The target is a WG repeat-containing protein from Erysipelotrichia.

Target sequence: MQIVECFGKNVFVGKQMVGYIDREGIFINRKKFADITPEGVISRDNIEVGYVDEDGYIIVRDIEVGYIDTDNNFVFYPGNDF

Starting nanobody, numbered sequentially along the chain: QVQLVESGGGLVQAGGSLRLSCAASGFTISKAPTHWYRQAPGKEREWVAAIARREGDTHYADSVKGRFTISRDNAKNTVYLQMNSLKPEDTAVYYCNVIEKEGITDVHEYWGQGTQVTVSA

This is the structural model for those sequences.
């Protein structure tokens, strides 16, 4: 069973910090992007839209959009439209 | 040991094309995403493009979208950046970068030595 310990961690696009993650969700530029479970399931309005895979890559709508870094922050590749 | 070697840079006139290569050794290039960055003199390093572990999963900076194409040849263990309709502002040293993960939090980042691209007016 995979556990993603991301609560209290930050969200980056490339090297720029743009948000944070808490138990209320993943926030980017002061807006809620999605919810995330400890197992890494990413959802919007209770619909699964993505997940963190077993290697720590972030998948949204079947597109690899980023990864979890060494400090458990979410790092999104630049150029994604959310 | 992981090594990334960029090649294919050079001098080209505006409107021209170049294809950059990032040849990997010491790991299988398709098992990790590959990024291209560039750095012009006196500027910060700028992200250009990425190809994920799935080769159809590509991403581009707005400044190059429609002109550059990132691709991968798994048999040659190489990632390419096809650069068309080149502009003087594309002049930079281009670097490939690999983000290798082992487990949820283990991240290892590798960089090539870079290849110079010069676009003349």
């Amino acid at each position: 069973m995979q556990i993603v310990e991301c609560f209290g961690k930050n969200v980056f696009v490339g090297k720029q910090m743009v948000g944070y993650i808490d138990r209320e969700g993943i926030f980017i530029n002061r807006k809620k992007f999605a919810d995330i479970t400890p197992e890494g399931v990413i959802s919007r309005d209770n619909i699964e839209v993505g997940y963190v895979d077993e290697d720590g890559y972030i998948i949204v709508r079947d597109i690899e959009v980023g990864y979890i870094d060494t400090d458990n922050n979410f790092v999104f590749y630049p150029g994604n439209d959310f | 040991q992981v090594q990334l070697v960029e090649s294919g840079g050079g001098l080209v006139q505006a409107g021209g094309s170049l294809r950059l290569s990032c040849a990997a050794s010491g790991f299988t290039i398709s098992k990790a995403p590959t990024h291209w960055y560039r750095q012009a003199p006196g500027k910060e390093r700028e992200w250009v493009a990425a190809i994920a572990r799935r080769e159809g999963d590509t991403h581009y900076a707005d400044s190059v979208k429609g002109r550059f194409t990132i691709s991968r040849d798994n048999a040659k263990n190489t990632v390419y950046l096809q650069m068309n309709s080149l502009k003087p502002e594309d002049t930079a040293v281009y670097y490939c970068n690999v983000i290798e993960k082992e487990g949820i939090t283990d991240v290892h980042e590798y960089w090539g030595q870079g290849t110079q691209v010069t676009v003349s007016a």

All structures and outcomes below are computed predictions, and none has been tested experimentally.

Step 1 introduces V107->T, which leaves the binder's predicted hold on the target about the same. In CDR3, V107 rests against target Y67 and D69. Threonine, similar in size but polar, trades that packing for a hydrogen bond to the backbone of target I68, while binder K101 loses contact with target Y67. The gains and losses may cancel, and the starting design remains the parent.

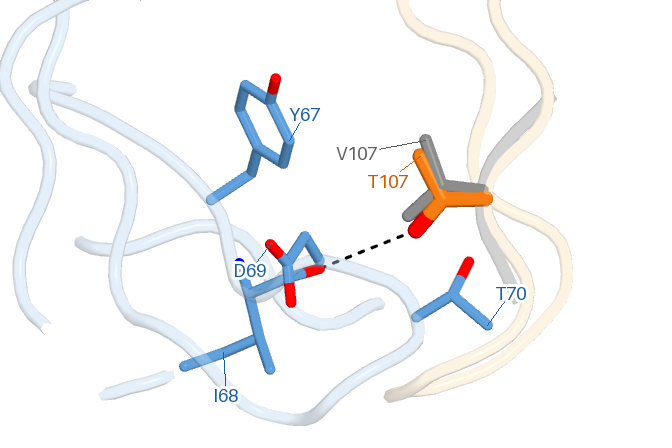
V107->T near target Y67, I68, D69 and T70, with the old side chain in gray, the new one in orange and target residues in blue. Here and below, any dashes link polar atoms that lie close in one sampled model; some don't hold up in repeat predictions, and the text doesn't count them.

The predicted outcome of step 2, P33->A/R53->E/E109->K, is a large loss of binding. In the parent, CDR1 residue P33 lies against target Y57 and Y77, CDR2 residue R53 forms salt bridges with target D53, D55 and E64, and CDR3 residue E109 grazes target K15. The variant cannot be placed reliably on the target. Both charge reversals could bring like charges together, and alanine offers less surface than proline, but the effects cannot be separated.

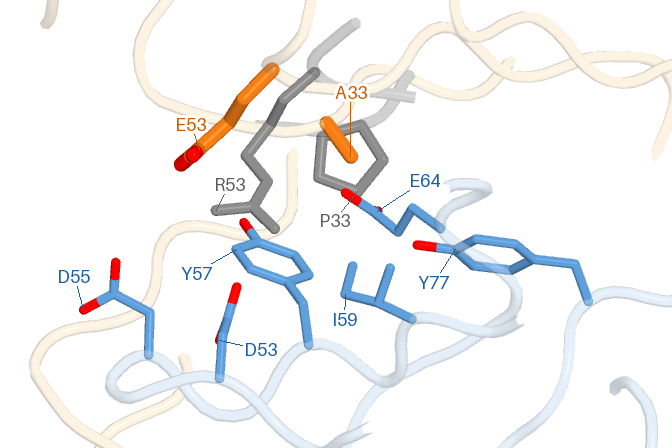
R53->E and P33->A with target D53, D55, Y57, E64 and Y77.

Benchmarked against the parent, the E55->D variant of step 3 ranks higher for predicted binding. Neither side chain at this CDR2 position makes a lasting target contact. Nearby, binder R54 gains a salt bridge with target D62, and binder R53 loses its bridge to target D55. The shorter acid may act indirectly through the loop, though the contacts do not clearly explain the gain. This variant becomes the parent.

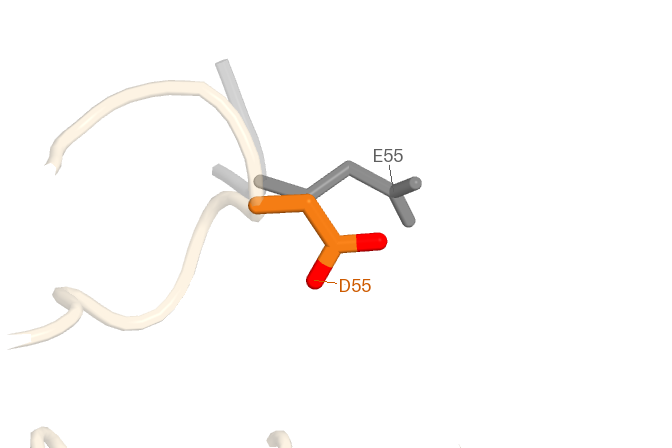
E55->D, with no target residue close enough to be drawn.

With K31->F in place at step 4, the binder is predicted to underperform the parent by a wide margin. K31, in CDR1, only brushes target Y57, yet exchanging this flexible, charged side chain for an aromatic ring leaves no dependable binding pose. So light a contact does not explain the loss, and the parent is retained.

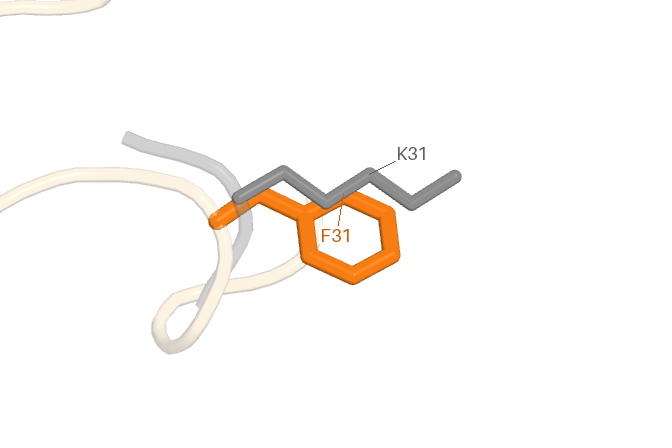
K31->F, with no target residue within drawing range.

The R53->G variant of step 5 is predicted to bind better and becomes the parent. Binder R53 had salt bridges with target D53 and E64 and lay against target Y57. Glycine gives these up and hydrogen-bonds through its backbone to target E64 and Y77.

CDR1 engages more fully as well: the K31 backbone bonds to target Y57, P33 packs against target Y67, and H35 hydrogen-bonds to that same tyrosine. Meanwhile, binder R54 releases target D62, and binder I99 loses its backbone bond to target Y57. Removing the long side chain plausibly lets CDR1 and CDR2 sit closer to the target, outweighing the lost charge pairs.

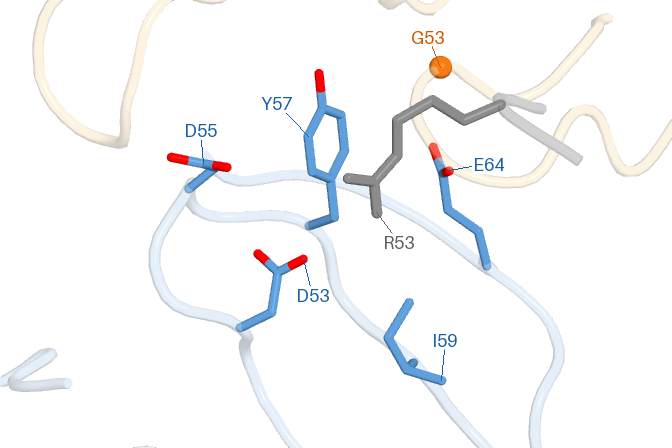
R53->G with target D53, D55, Y57, I59 and E64.

In step 6, the effect of A52->M on predicted binding is strongly negative. This CDR2 alanine fits against target E64 and Y77, and the methionine variant has no reliable pose. There is probably little room here for a longer side chain, so the parent stands.

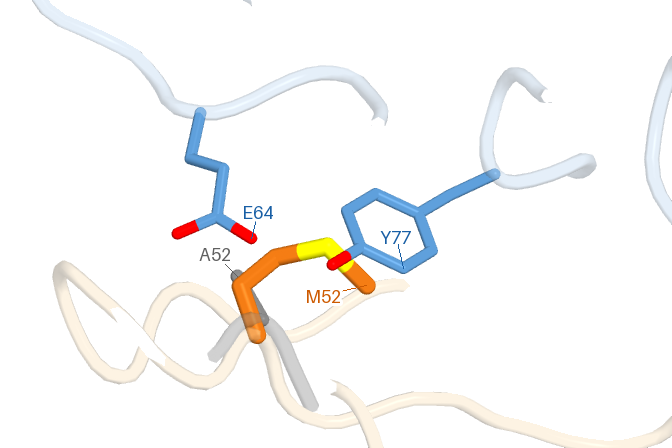
A52->M beside target E64 and Y77, with the variant laid onto the earlier design's pose.

Step 7 introduces R54->Y, which greatly loosens the predicted hold on the target. In the current parent, this CDR2 arginine forms a salt bridge with target D53, hydrogen-bonds to target Y51 and lies along target Y57 and I59. Tyrosine keeps the Y57 packing and a backbone bond to target E64, but offers D53 only a hydrogen bond and loses Y51 and I59. Arginine's combination of reach and positive charge seems to suit this acidic, partly hydrophobic patch, and it is retained.

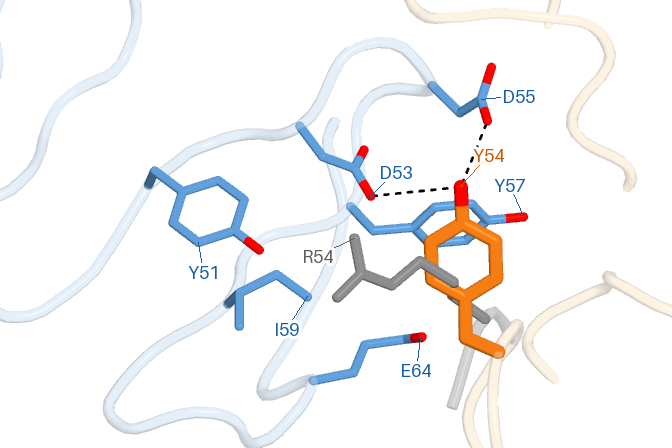
R54->Y with target Y51, D53, Y57, I59 and E64.

The predicted outcome of step 8, N97->W, is a loss of binding. At the base of CDR3, asparagine scarcely reaches target K15, whereas tryptophan packs against it, and framework residue Y37 gains a hydrogen bond to the K15 backbone. However, binder D55 in CDR2 no longer packs against target E64. The bulky ring may add contact on one side at the expense of fit on the other. It is not carried forward.

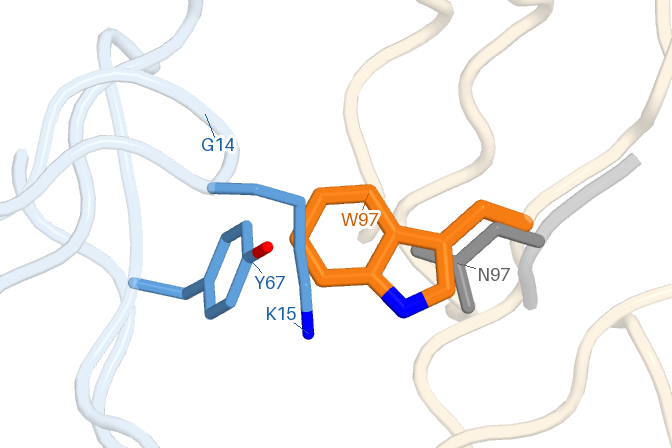
N97->W near target G14, K15 and Y67.

Compared with the parent, the A50->W/R54->N/V107->H variant of step 9 ranks far lower for predicted binding. No trustworthy pose emerges. In the parent, CDR2 residue A50 touches target Y77, R54 pairs with target D53, and V107 packs against target D69 and T70, with a backbone bond to the latter. Crowding by tryptophan and loss of the arginine are both plausible causes, and histidine's share is unknown.

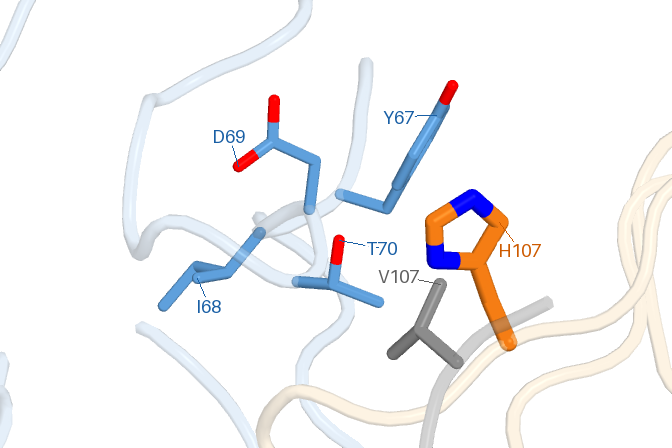
V107->H with target Y67, I68, D69 and T70.

With G53->T/D57->N/I99->Y in place at step 10, the binder is expected to fall far short of the parent. Its position on the target is too uncertain to assign contacts. Threonine adds a branched side chain where the glycine backbone meets target E64 and Y77. Asparagine neutralizes CDR2 residue D57, which touches target I63 and bonds to the target E64 backbone, and tyrosine enlarges the CDR3 residue resting on target Y67. Added bulk could be responsible, but no single mutation can be blamed.

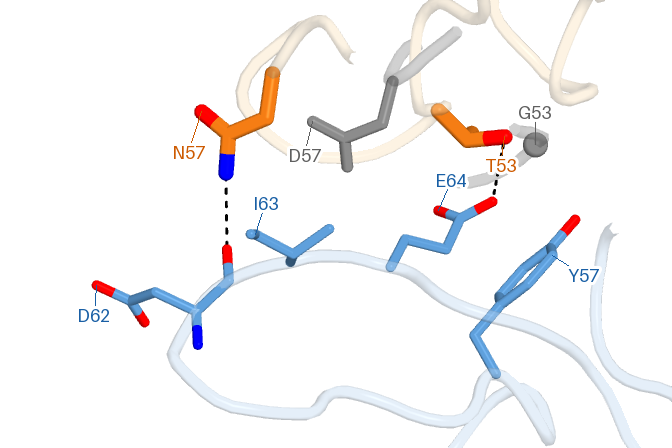
G53->T and D57->N near target Y57, D62, I63 and E64.

The A52->L/G53->R/E102->L variant of step 11 is predicted to bind much worse and is dropped. Binder L52 still touches target E64 and Y77, and CDR3 position 102 makes no stable contact before or after. Binder R53 regains salt bridges with target D53 and E64, and binder V107 picks up target Y67. However, the pose shifts, and CDR1 loses the K31 bond to target Y57 and the P33 and H35 contacts with target Y67. This reverses the CDR1 gains of step 5, which suggests a role for the arginine, although the leucines may contribute.

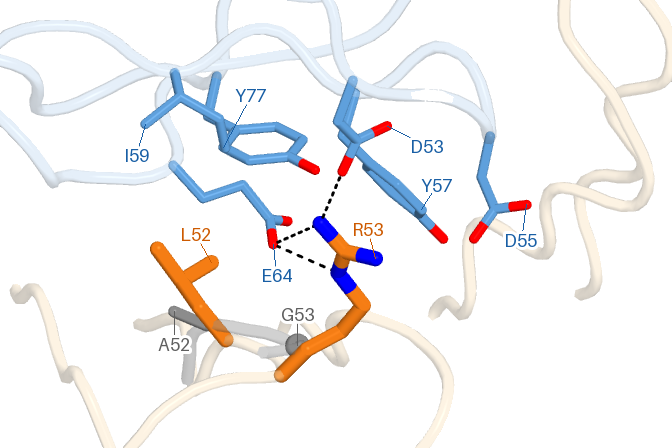
G53->R and A52->L with target D53, Y57, E64 and Y77, the old binder laid onto the new pose.

In step 12, the effect of G103->L on predicted binding is negative. This CDR3 glycine lies just within reach of target D55, and leucine finds no consistent partner. Binder H59 gains packing against target N80, but binder G53 loses its bond to target Y77 and binder D55 its packing on target E64. Glycine may allow a loop shape that larger residues disfavor, and it stays.

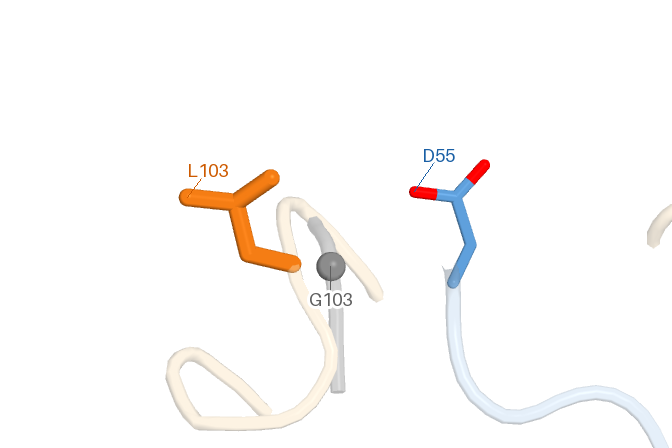
G103->L near target D55.

Step 13 introduces D57->L/G103->I/V107->A, which loosens the predicted hold on the target. Binder L57 still packs against target I63 but cannot hydrogen-bond to the target E64 backbone, and binder H59 loses its bond there too. Binder I103 only skims target E54 and D55, while A107 keeps its packing on target T70 but loses D69 and the backbone bond. Binder I104 gains contact with target I3 and V52, and binder K101 leaves target Y67. The new hydrophobic contacts apparently do not repay these combined losses, and the parent is unchanged.

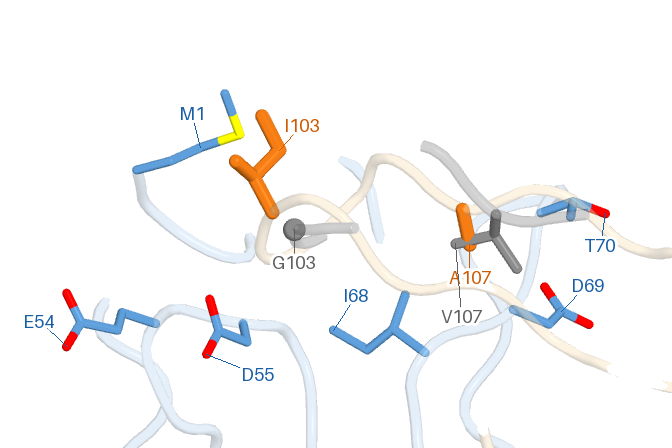
V107->A and G103->I with target E54, D55, I68, D69 and T70.

The predicted outcome of step 14, A50->F/R54->A/K101->R, is a large loss of binding. The variant settles into no convincing pose. As in step 9, a ring replaces the alanine beside target Y77 and binder R54 is removed. In addition, the parent's CDR3 residue K101 runs along target G56, Y57 and Y67 and bonds to the backbones of target D55 and I68. Arginine conserves its charge but might not reproduce that geometry. Any of these mutations could contribute.

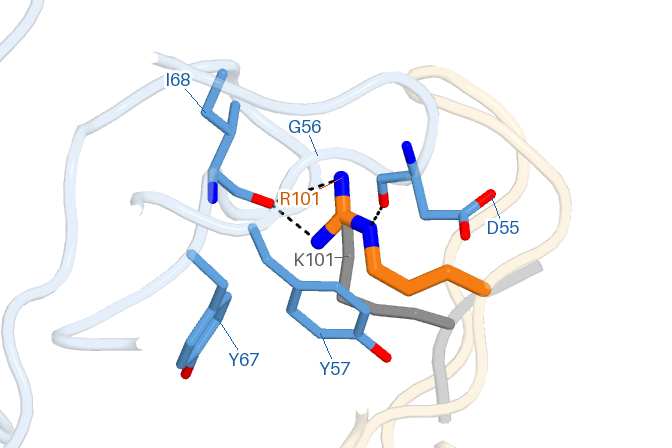
K101->R with target D55, G56, Y57, Y67 and I68.

Set against the parent, the D57->N/I104->L/V107->T variant of step 15 ranks higher for predicted binding. In CDR3, I104 had packed against target G56 and I68. Leucine instead meets target Q2 and V4 and forms a backbone-to-backbone hydrogen bond with target E54. Binder T107 keeps the packing on target D69 and T70, without the backbone bond.

Binder N57 only grazes target I63 and no longer bonds to target E64. Binder H59 loses its hydrogen bonds to target E64 and N80, and binder K101 its contact with target Y67. The reseated CDR3 tip is a plausible source of the gain, as is one less negative charge facing an acidic target. V107->T alone was neutral in an earlier parent, but no mutation is isolated here, and all three are carried forward.

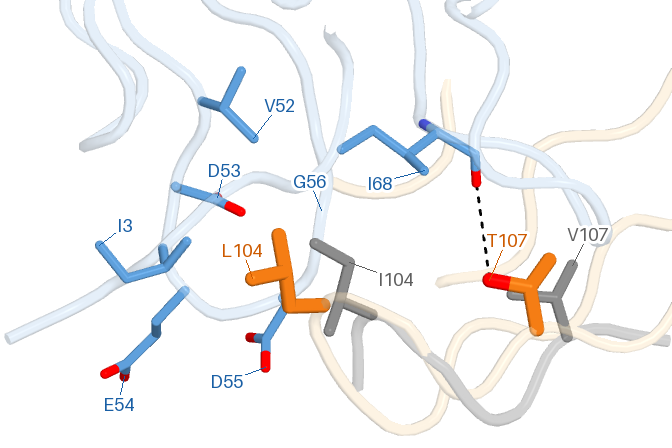
I104->L and V107->T with target I3, V52, E54, G56 and I68.

With L104->Y in place at step 16, the binder is predicted to underperform the new parent. Tyrosine packs against target Q2 and D55 and hydrogen-bonds to the Q2 backbone, and binder H59 recovers its bond to target N80. The contact with target V4 and the backbone pairing with target E54 disappear, however. Leucine's smaller aliphatic side chain probably seats the loop better, and it is kept.

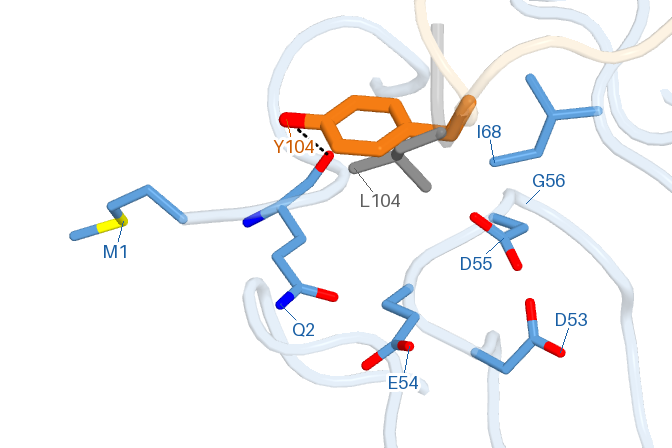
L104->Y with target M1, Q2, E54 and D55.

The G53->R variant of step 17 is predicted to bind much worse and is dropped. Binder R53 again forms salt bridges with target D53 and E64, in place of glycine's backbone bonds to target E64 and Y77. Framework residue W47 gains contact with target G79, and CDR3 residues I99 and T107 with target Y57 and Y67, respectively. Yet binder K31, P33 and H35 lose the same contacts as in step 11. Arginine alone is thus enough to displace them, supporting the inference that a close CDR1 fit is worth more than these salt bridges.

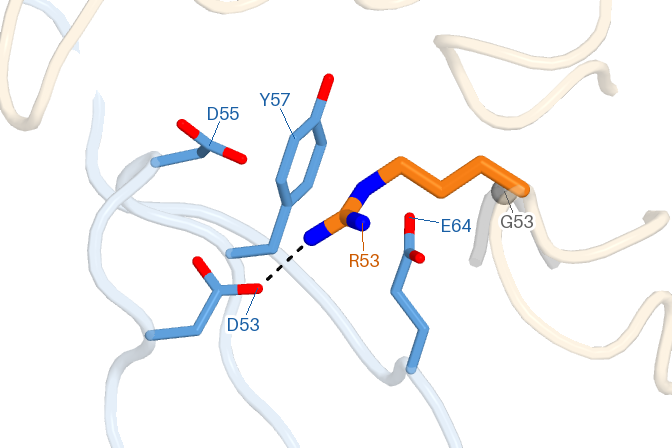
G53->R with target D53, D55, Y57 and E64, the old binder laid onto the new pose.

The best design overall is that of step 15, carrying R53->G/E55->D/D57->N/I104->L/V107->T. It is predicted to bind far better than the starting nanobody, with moderate confidence in the modelled interface.

Final sequence: QVQLVESGGGLVQAGGSLRLSCAASGFTISKAPTHWYRQAPGKEREWVAAIAGRDGNTHYADSVKGRFTISRDNAKNTVYLQMNSLKPEDTAVYYCNVIEKEGLTDTHEYWGQGTQVTVSA

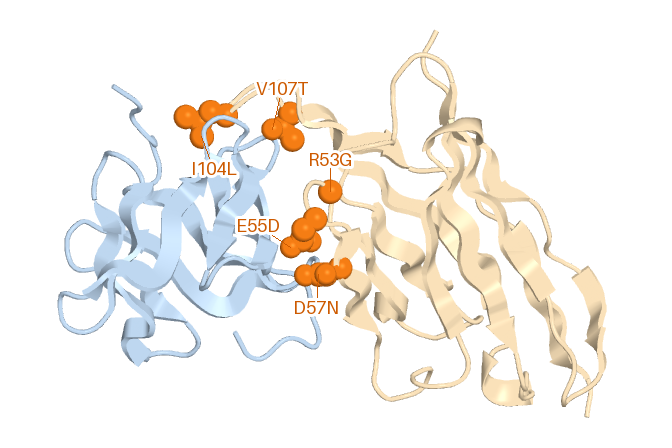
The final complex, with the target in pale blue, the binder in pale orange and side chains that differ from the start as orange spheres.

The predictions favor a binder that fits closely around target Y57, Y67 and Y77, using P33 and H35 in CDR1, I99 in CDR3 and the backbone of K31. In CDR2, they favor glycine at 53 and alanine at 52, and probably at 50, where larger residues appear only alongside other mutations. Binder position 54 is best served by arginine, reaching target D53 across Y57 and I59. Aspartate is preferred to glutamate at binder position 55, even though it ends up near the like charge of target E64.

In CDR3, the favored arrangement has K101 bonding to the target backbone, glycine at 103, leucine at 104 against target Q2 and V4, and valine or threonine at 107 against target D69 and T70. Binder Y37, E109 and W111 surround target K15, with E109 supplying a salt bridge.

The predictions disfavor added bulk at binder positions 52, 53, 97 and 103, and the aromatic replacements tried at 31, 54 and 104. Although the target is acidic, a positive charge appears to help only where it fits, and salt bridges that cost CDR1 its contacts with the target tyrosines are best avoided.